Tuning a minibinder against a Mur ligase C-terminal domain

The target is a Mur ligase C-terminal domain-containing protein from a Planctomycetota bacterium: MIDNVEWYEDYAHHPTEIQYTLEGARELYPEAKIWALFQPHQATRFECFLDDFANSFANANEVLVLPIYSVREDEWAFPSDLRQQLVREIRRTNPSTRLIEFDAAIHDLPQWIRPGDVVVSLGAGNNDEIGKQIARTGVIV

The starting binder has 71 residues: MSREELKEEAIERLRRFHREVRYRRRRLRDDDDDDDDDDDYPGRKFIFSLNGVTIEVEQDANGNLTAEELN

Backbone model:
């Protein structure tokens, strides 16, 4: 059960949008531990600007990268290691950045976050289901 | 704090979040000819839990914020 945790959902998925969103979150929570839960989106073609992600997450303490959201998997091909390339770029300023699977975000993230933490879920795909399922589990229990 | 006061607090926190993100987008790129229309969804949901009460705030298509207690 999550208690005393503030969870925001935001459509930001481009590097500058992510940067602005996390700067806003840090302004509101100057001393909180901020978790960025990021779902990359295939349609953004983010492989063309991977370098721009290096500083996008500077205001977060922890960054967790979900599987790439793909609407039509067979229509837009991308390198099989693109997600790992993204993590390497983010690690240049956020060394603890790691991959997380959808199931792990639902089941393990509630065990890692502590009262007073802030979660910012970033993406325009289905990443908002994670917070929704976590909140429902806490309510039902 | 009452359940209604918690709902109003949750709405206000999401409203503050929206303002900070929108304000920063304008400050950082107002001289590069970006329009302000692309910030329609700076933040659309807030989940807040205090003393076992979980509140979800959602923004509808018209920009209205509604709060629901999930218990």
């Amino acid at each position: 059960m999550i208690d005393n945790v503030e969870w925001y959902e935001d459509y930001a998925h481009h590097p500058t949008e992510i940067q602005y969103t996390l700067e806003g979150a840090r302004e509101l929570y100057p001393e909180a531990k901020i978790w960025a839960l990021f779902q990359p989106h295939q349609a953004t073609r983010f492989e063309c600007f991977l370098d721009d992600f290096a500083n996008s997450f500077a205001n977060a303490n922890e960054v967790l990268v979900l599987p790439i959201y793909s609407v039509r998997e067979d229509e837009w091909a991308f390198p099989s290691d693109l997600r790992q390339q993204l993590v390497r770029e983010i690690r240049r300023t956020n060394p603890s950045t790691r991959l997380i699977e959808f199931d792990a975000a639902i089941h393990d993230l509630p065990q890692w976050i502590r009262p007073g933490d802030v979660v910012v879920s970033l993406g325009a795909g289905n990443n908002d289901e994670i917070g929704k399922q976590i909140a429902r589990t806490g309510v039902i229990v | 704090m009452s359940r209604e006061e918690l709902k109003e607090e949750a709405i206000e926190r999401l409203r503050r979040f929206h303002r900070e993100v929108r304000y920063r987008r304008r400050r950082l790129r107002d001289d590069d000819d970006d329009d302000d229309d692309d910030d329609d969804y700076p933040g659309r949901k807030f989940i807040f839990s205090l003393n076992g009460v979980t509140i979800e705030v959602e923004q509808d298509a018209n920009g209205n914020l509604t709060a629901e207690e999930l218990n």

The site includes a target strand running from N4 to E9, with helices around Y20 to L28 and D128 to A135. The binder lays its first helix against the former helix and pairs its first strand with the target's. All structures and binding effects here come from computation rather than measurement.

The first candidate changes the binder's first helix: R to E at position 13, R to Q at 16 and F to V at 17. R13 forms a salt bridge with target E6, R16 touches target L28, and F17 nestles among target Y8, T21, A25 and L28. Computationally, this binder compares very unfavorably with the running best, and no reliable placement emerges. Charge reversal and the lost aromatic bulk are both plausible causes.

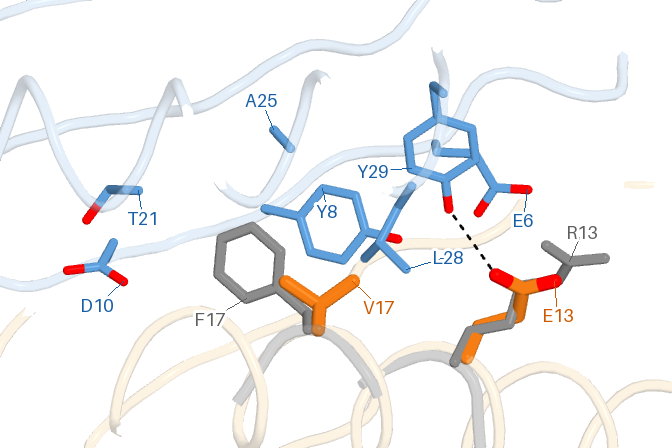
F to V at 17 and R to E at 13 near target E6, Y8, T21 and L28, with old side chains gray, new ones orange and target residues blue. Throughout, dashed lines are the polar contacts of just the one model drawn; the text goes by what most predictions agree on, which may be fewer bonds.

Next come R to F at position 13 and R to K at 24, replacing the salt-bridge partners of target E6 and E27. I'd call this a predicted loser for binding. K24 keeps its bridge while F13 only grazes the target, so I suspect position 13.

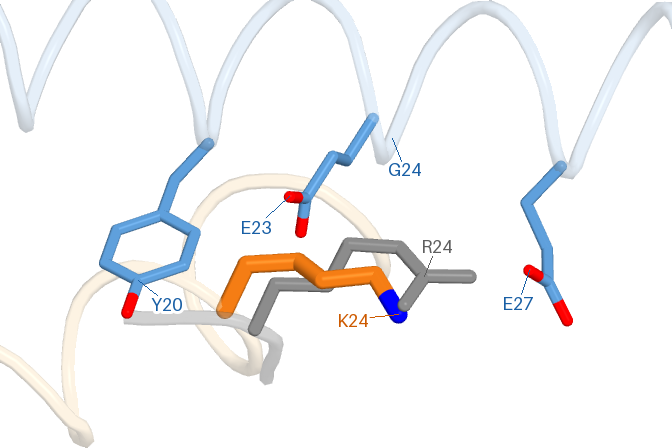
R to K at 24 beside target Y20, E23 and E27.

Now take K to S at position 45, S to F at 49 and L to Q at 50. K45 lies against target E9, S49 hydrogen-bonds to the backbone of target I2 and N4, and L50 brushes target D3 and N4. Predicted affinity rises far above the running best, and all three mutations carry forward. F49 reaches target I2, V5, W7, I134 and A135 while S45 and Q50 add no contacts, so filling that hydrophobic pocket is the likely gain.

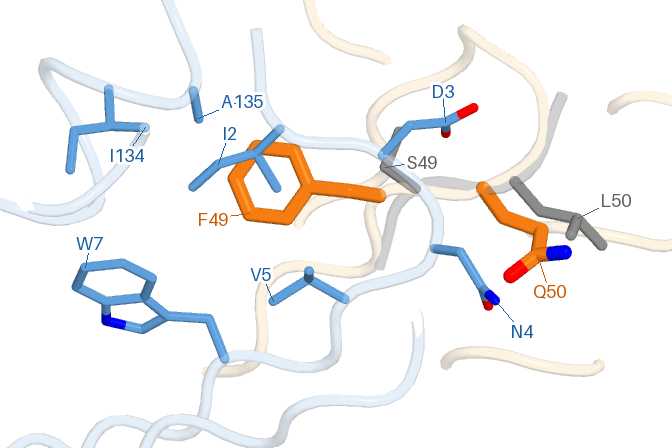
S to F at 49 and L to Q at 50 near target I2, V5, W7 and I134.

The next candidate has S to F at position 45, I to T at 47 and F to S at 49. S45 pairs with the backbone of target E9, I47 touches target G131 and A135, and F49 fills the pocket. The set is modelled as strongly unfavorable for binding. Backbone pairing survives and F45 reaches target K132, but S49 vacates the pocket, which probably matters more.

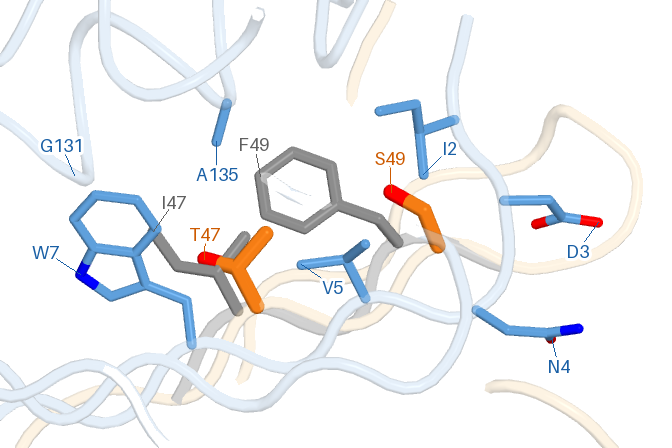
F to S at 49 and I to T at 47 near target V5, W7 and A135.

Then come E to Q at position 20, E to K at 58 and L to F at 70. E20 sits near the like-charged target E27, E58 skims target K132, and L70 touches target A135. What these do, basically, is leave predicted binding as it was. Q20 hydrogen-bonds to target E27 and F70 adds target K132 and R136, but the new contacts bring no clear gain.

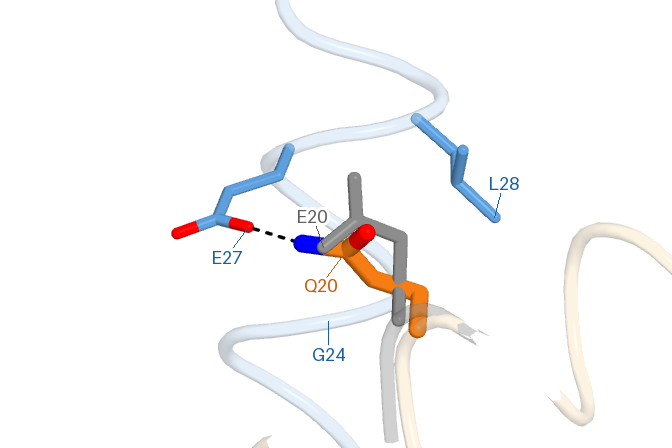
E to Q at 20 beside target G24, E27 and L28.

Another candidate pairs S to I at position 45, the backbone partner of target E9, with F to V at 49, in the pocket. The change hurts predicted binding. I45 gains contact with target K132, but V49 keeps only backbone pairing with target V5. Valine seems too short to replace the ring.

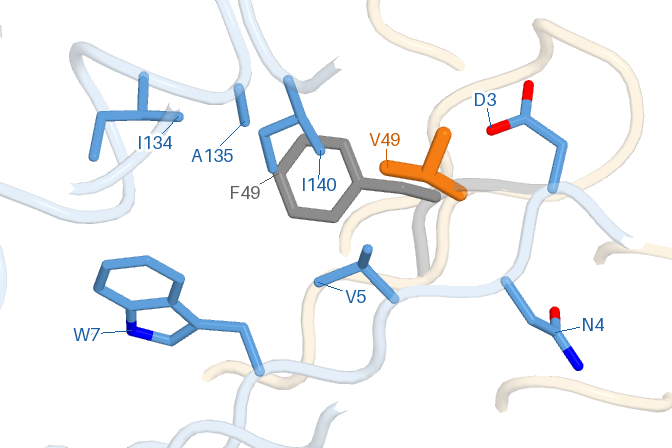
F to V at 49 near target V5, W7 and I134.

Next are R to Y at position 24 and R to I at 44. R24 bridges to target E27, while R44 pairs with target E9 and touches target Y11. Computationally, this binder compares unfavorably with the running best. Y24 stays on the target helix without the bridge, and I44 loses its backbone pairing, possibly loosening that end of the strand.

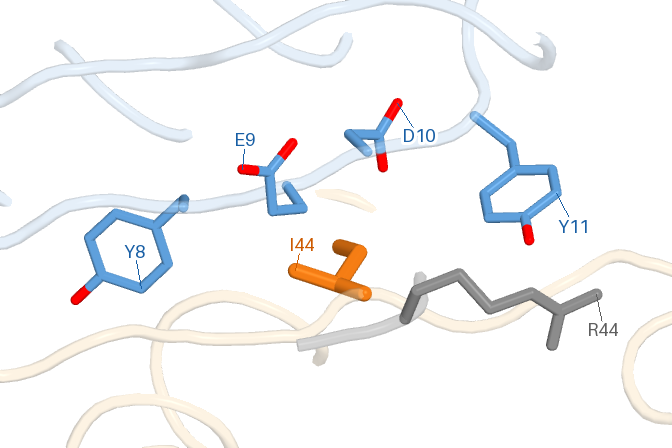
R to I at 44 near target E9, D10 and Y11.

Now consider R to V at position 24, again replacing that bridging arginine, and G to L at 43, a loop residue that grazes target E9. I'd call this a predicted winner, and both mutations carry forward. V24 touches target Y20 and E23, binder R27 takes over the bridge to target E27, and L43 makes no lasting contact.

The pose also shifts, with the binder strand slipping by one residue. Binder F46 now pairs with target W7, and binder F48 occupies the pocket in place of F49. This rearrangement may explain the gain, though neither mutation can be credited alone.

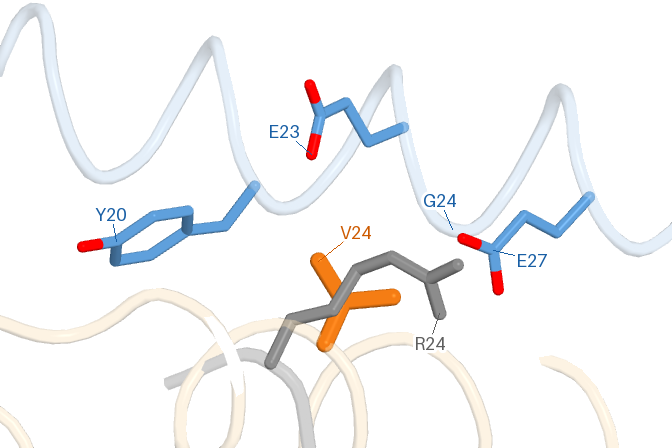
R to V at 24 beside target Y20, E23 and E27.

From there, a candidate tries E to Q at position 20, R to K at 44 and L to I at 70. E20 is near target E27, R44 pairs with target E9 and bridges to target D128, and L70 touches target A135. Predicted affinity stays level with the running best. Q20 again hydrogen-bonds to target E27, I70 keeps its contact, and K44 holds the pairing without the bridge, suggesting that bridge is dispensable.

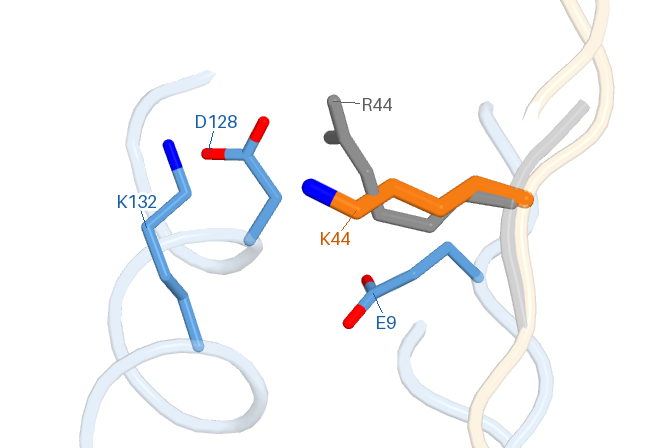
R to K at 44 near target E9, D128 and K132.

Next come L to E at position 6, V to L at 24 and R to E at 44. L6 skims target I2, V24 touches target Y20 and E23, and R44 holds target E9 and D128. The set is modelled as strongly unfavorable for binding. Binder E6 loses contact, L24 keeps only target Y20, and E44 loses its pairing and sits near target D10. Repulsion from that acidic stretch probably contributes.

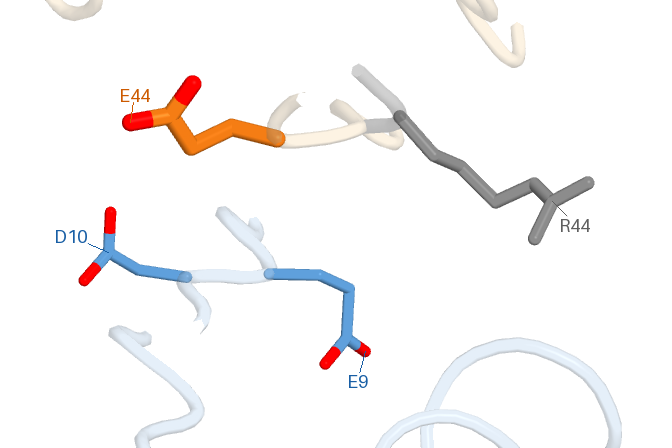
R to E at 44 near target E9 and D10, with the old binder laid onto the new pose.

Then there are S to L at position 45, against target Y8, and F to M at 48, in the pocket. What this pair does, basically, is reduce predicted binding. L45 adds target E6, but M48 loses its side-chain contact with target V5. A flexible chain may fill the pocket less well than a ring.

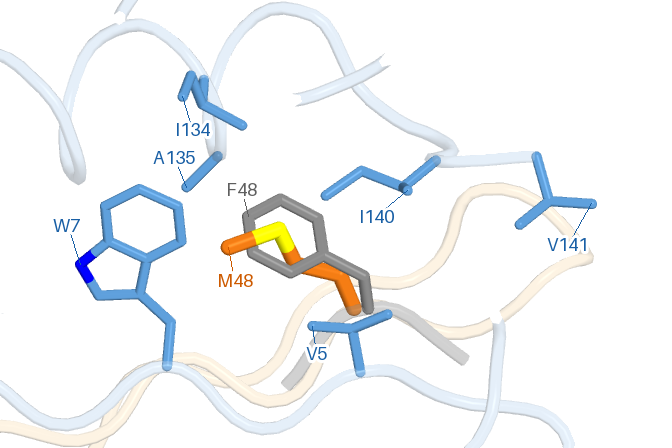
F to M at 48 among target V5, W7, I134 and I140.

The next candidate has D to N at position 30, a loop residue with no stable target contact, and I to V at 47, which touches target N4. The change is neutral for predicted binding. N30 stays clear and V47 keeps the contact, so the extra methyl seems unnecessary.

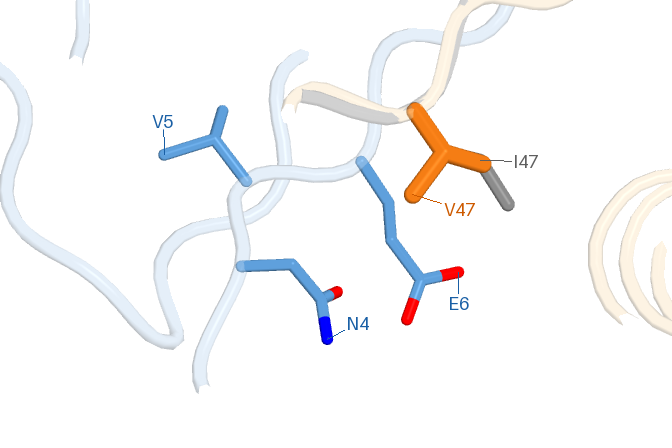
I to V at 47 beside target N4, V5 and E6.

Now take L to F at position 14, against target Y8, and T to L at 54, on the second strand against target A135. Computationally, this binder compares unfavorably with the running best. L54 keeps its contact, but F14 only brushes target Y8, and several binder contacts with target N4 disappear. The added bulk may disturb the fit.

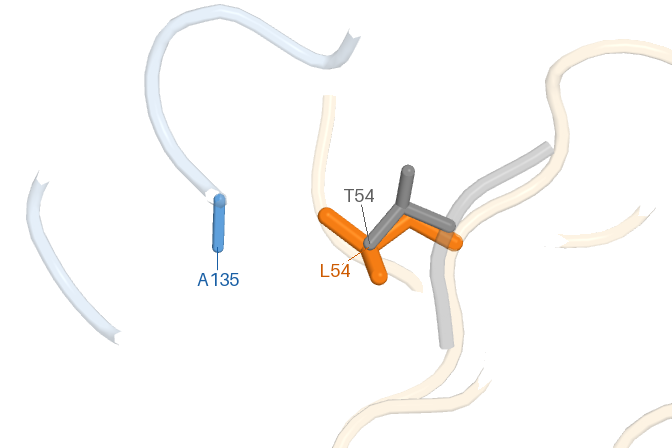
T to L at 54 beside target A135.

Next are L to K at position 28 and Y to F at 41, which touch target Y20 and Y11 respectively. I'd call this neutral for predicted binding. Both contacts persist, and K28 trades a backbone hydrogen bond for a salt bridge to target E23, perhaps an even exchange.

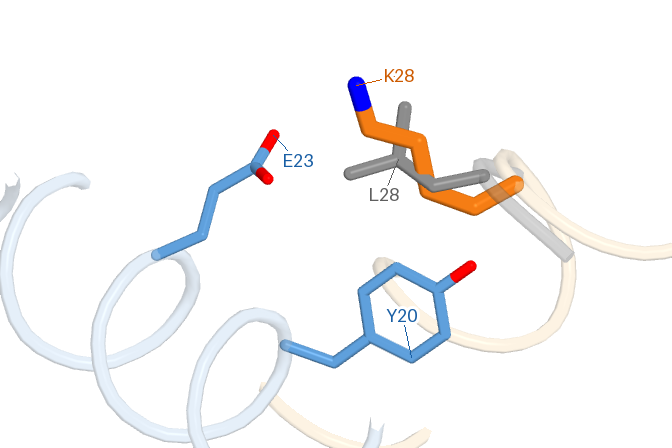
L to K at 28 beside target Y20 and E23.

Another candidate carries F to D at position 46 and F to Y at 49. F46 pairs with target W7 and also covers target G131, K132 and A135, while F49 touches target I2 and N4. Predicted affinity sinks far below the running best. The pose moves, and both new residues make only glancing contact. A small charged side chain likely suits the largely nonpolar patch at W7 poorly.

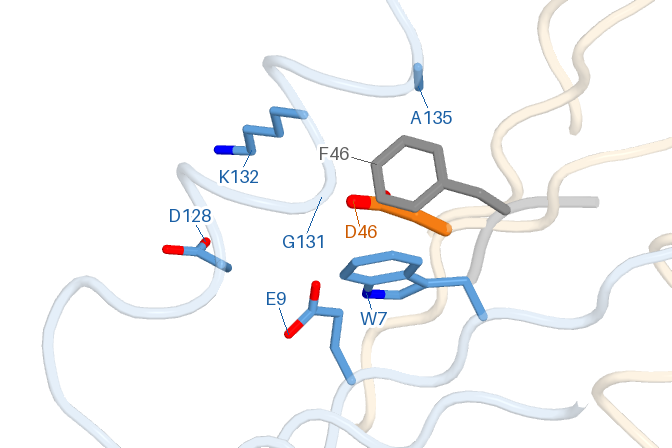
F to D at 46 near target W7, G131, K132 and A135.

Then come R to F at position 29, which grazes target Y20, and D to G at 35, near the like-charged target E17. The pair is modelled as neutral for binding. F29 settles against target Y20 and the charge conflict at 35 goes away, but both spots seem peripheral.

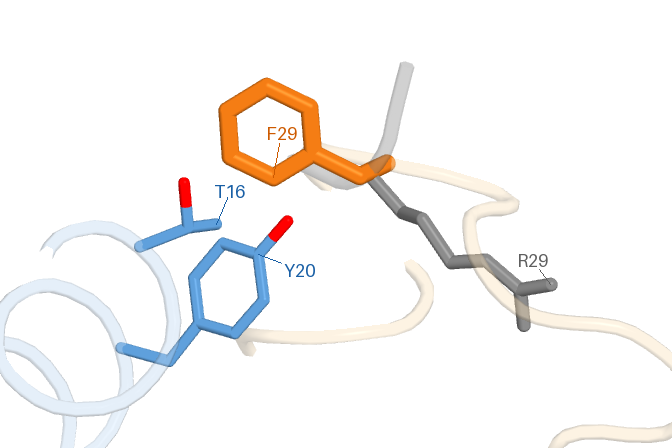
R to F at 29 beside target T16 and Y20.

Now consider R to M at position 13, L to K at 14 and R to A at 25. R13 bonds to target N4 and E6, L14 touches target Y8, and R25 touches target Y20. What these do, basically, is reduce predicted binding. A25 still reaches target Y20, but M13 loses the polar bonds and K14 hardly meets target Y8, so those two are my suspects.

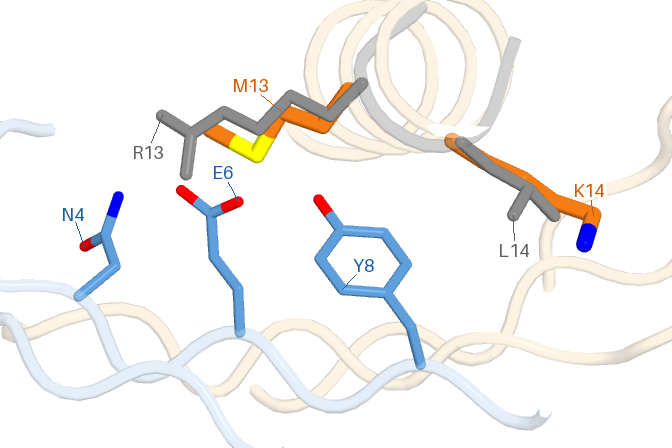
R to M at 13 and L to K at 14 near target N4, E6 and Y8.

The next candidate combines R to E at position 16, against target L28, with R to F at 29, at the edge of target Y20. The change is neutral for predicted binding. E16 largely lets go while F29 touches target T16 and Y20. Either the effects cancel or neither position matters much.

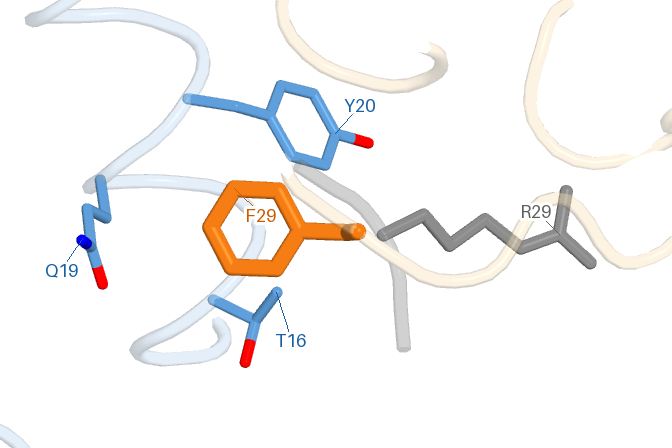
R to F at 29 near target T16, Q19 and Y20.

The overall best carries R to V at 24, G to L at 43, K to S at 45, S to F at 49 and L to Q at 50. It has a confidently modelled interface and is predicted to bind far better than the start: MSREELKEEAIERLRRFHREVRYVRRRLRDDDDDDDDDDDYPLRSFIFFQNGVTIEVEQDANGNLTAEELN

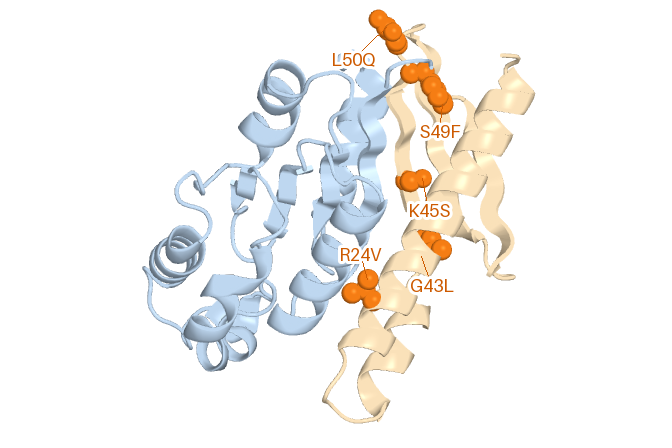
The final complex, with the target pale blue, the binder pale orange and side chains that differ from the start as orange spheres.

For this target, the predictions favor a binder strand paired with target D3 to E9, with phenylalanine in the pocket formed by target V5, W7, I134 and A135. Binder position 48 supplies that ring in the final pose, and F46 covers the neighboring patch. Position 44 can be arginine or lysine. On the binder helix, they favor R13 facing target E6, L14 against target Y8, F17 among target Y8, T21, A25 and L28, and valine at 24 alongside L43.

They disfavor acids at binder positions 13, 44 and 46, and smaller or more flexible replacements for the pocket ring, though each of these comes with other mutations. Binder positions 16, 20, 28 to 30, 35, 41 and 70 look tolerant of the swaps tried, and extra contacts there bring no clear predicted gain.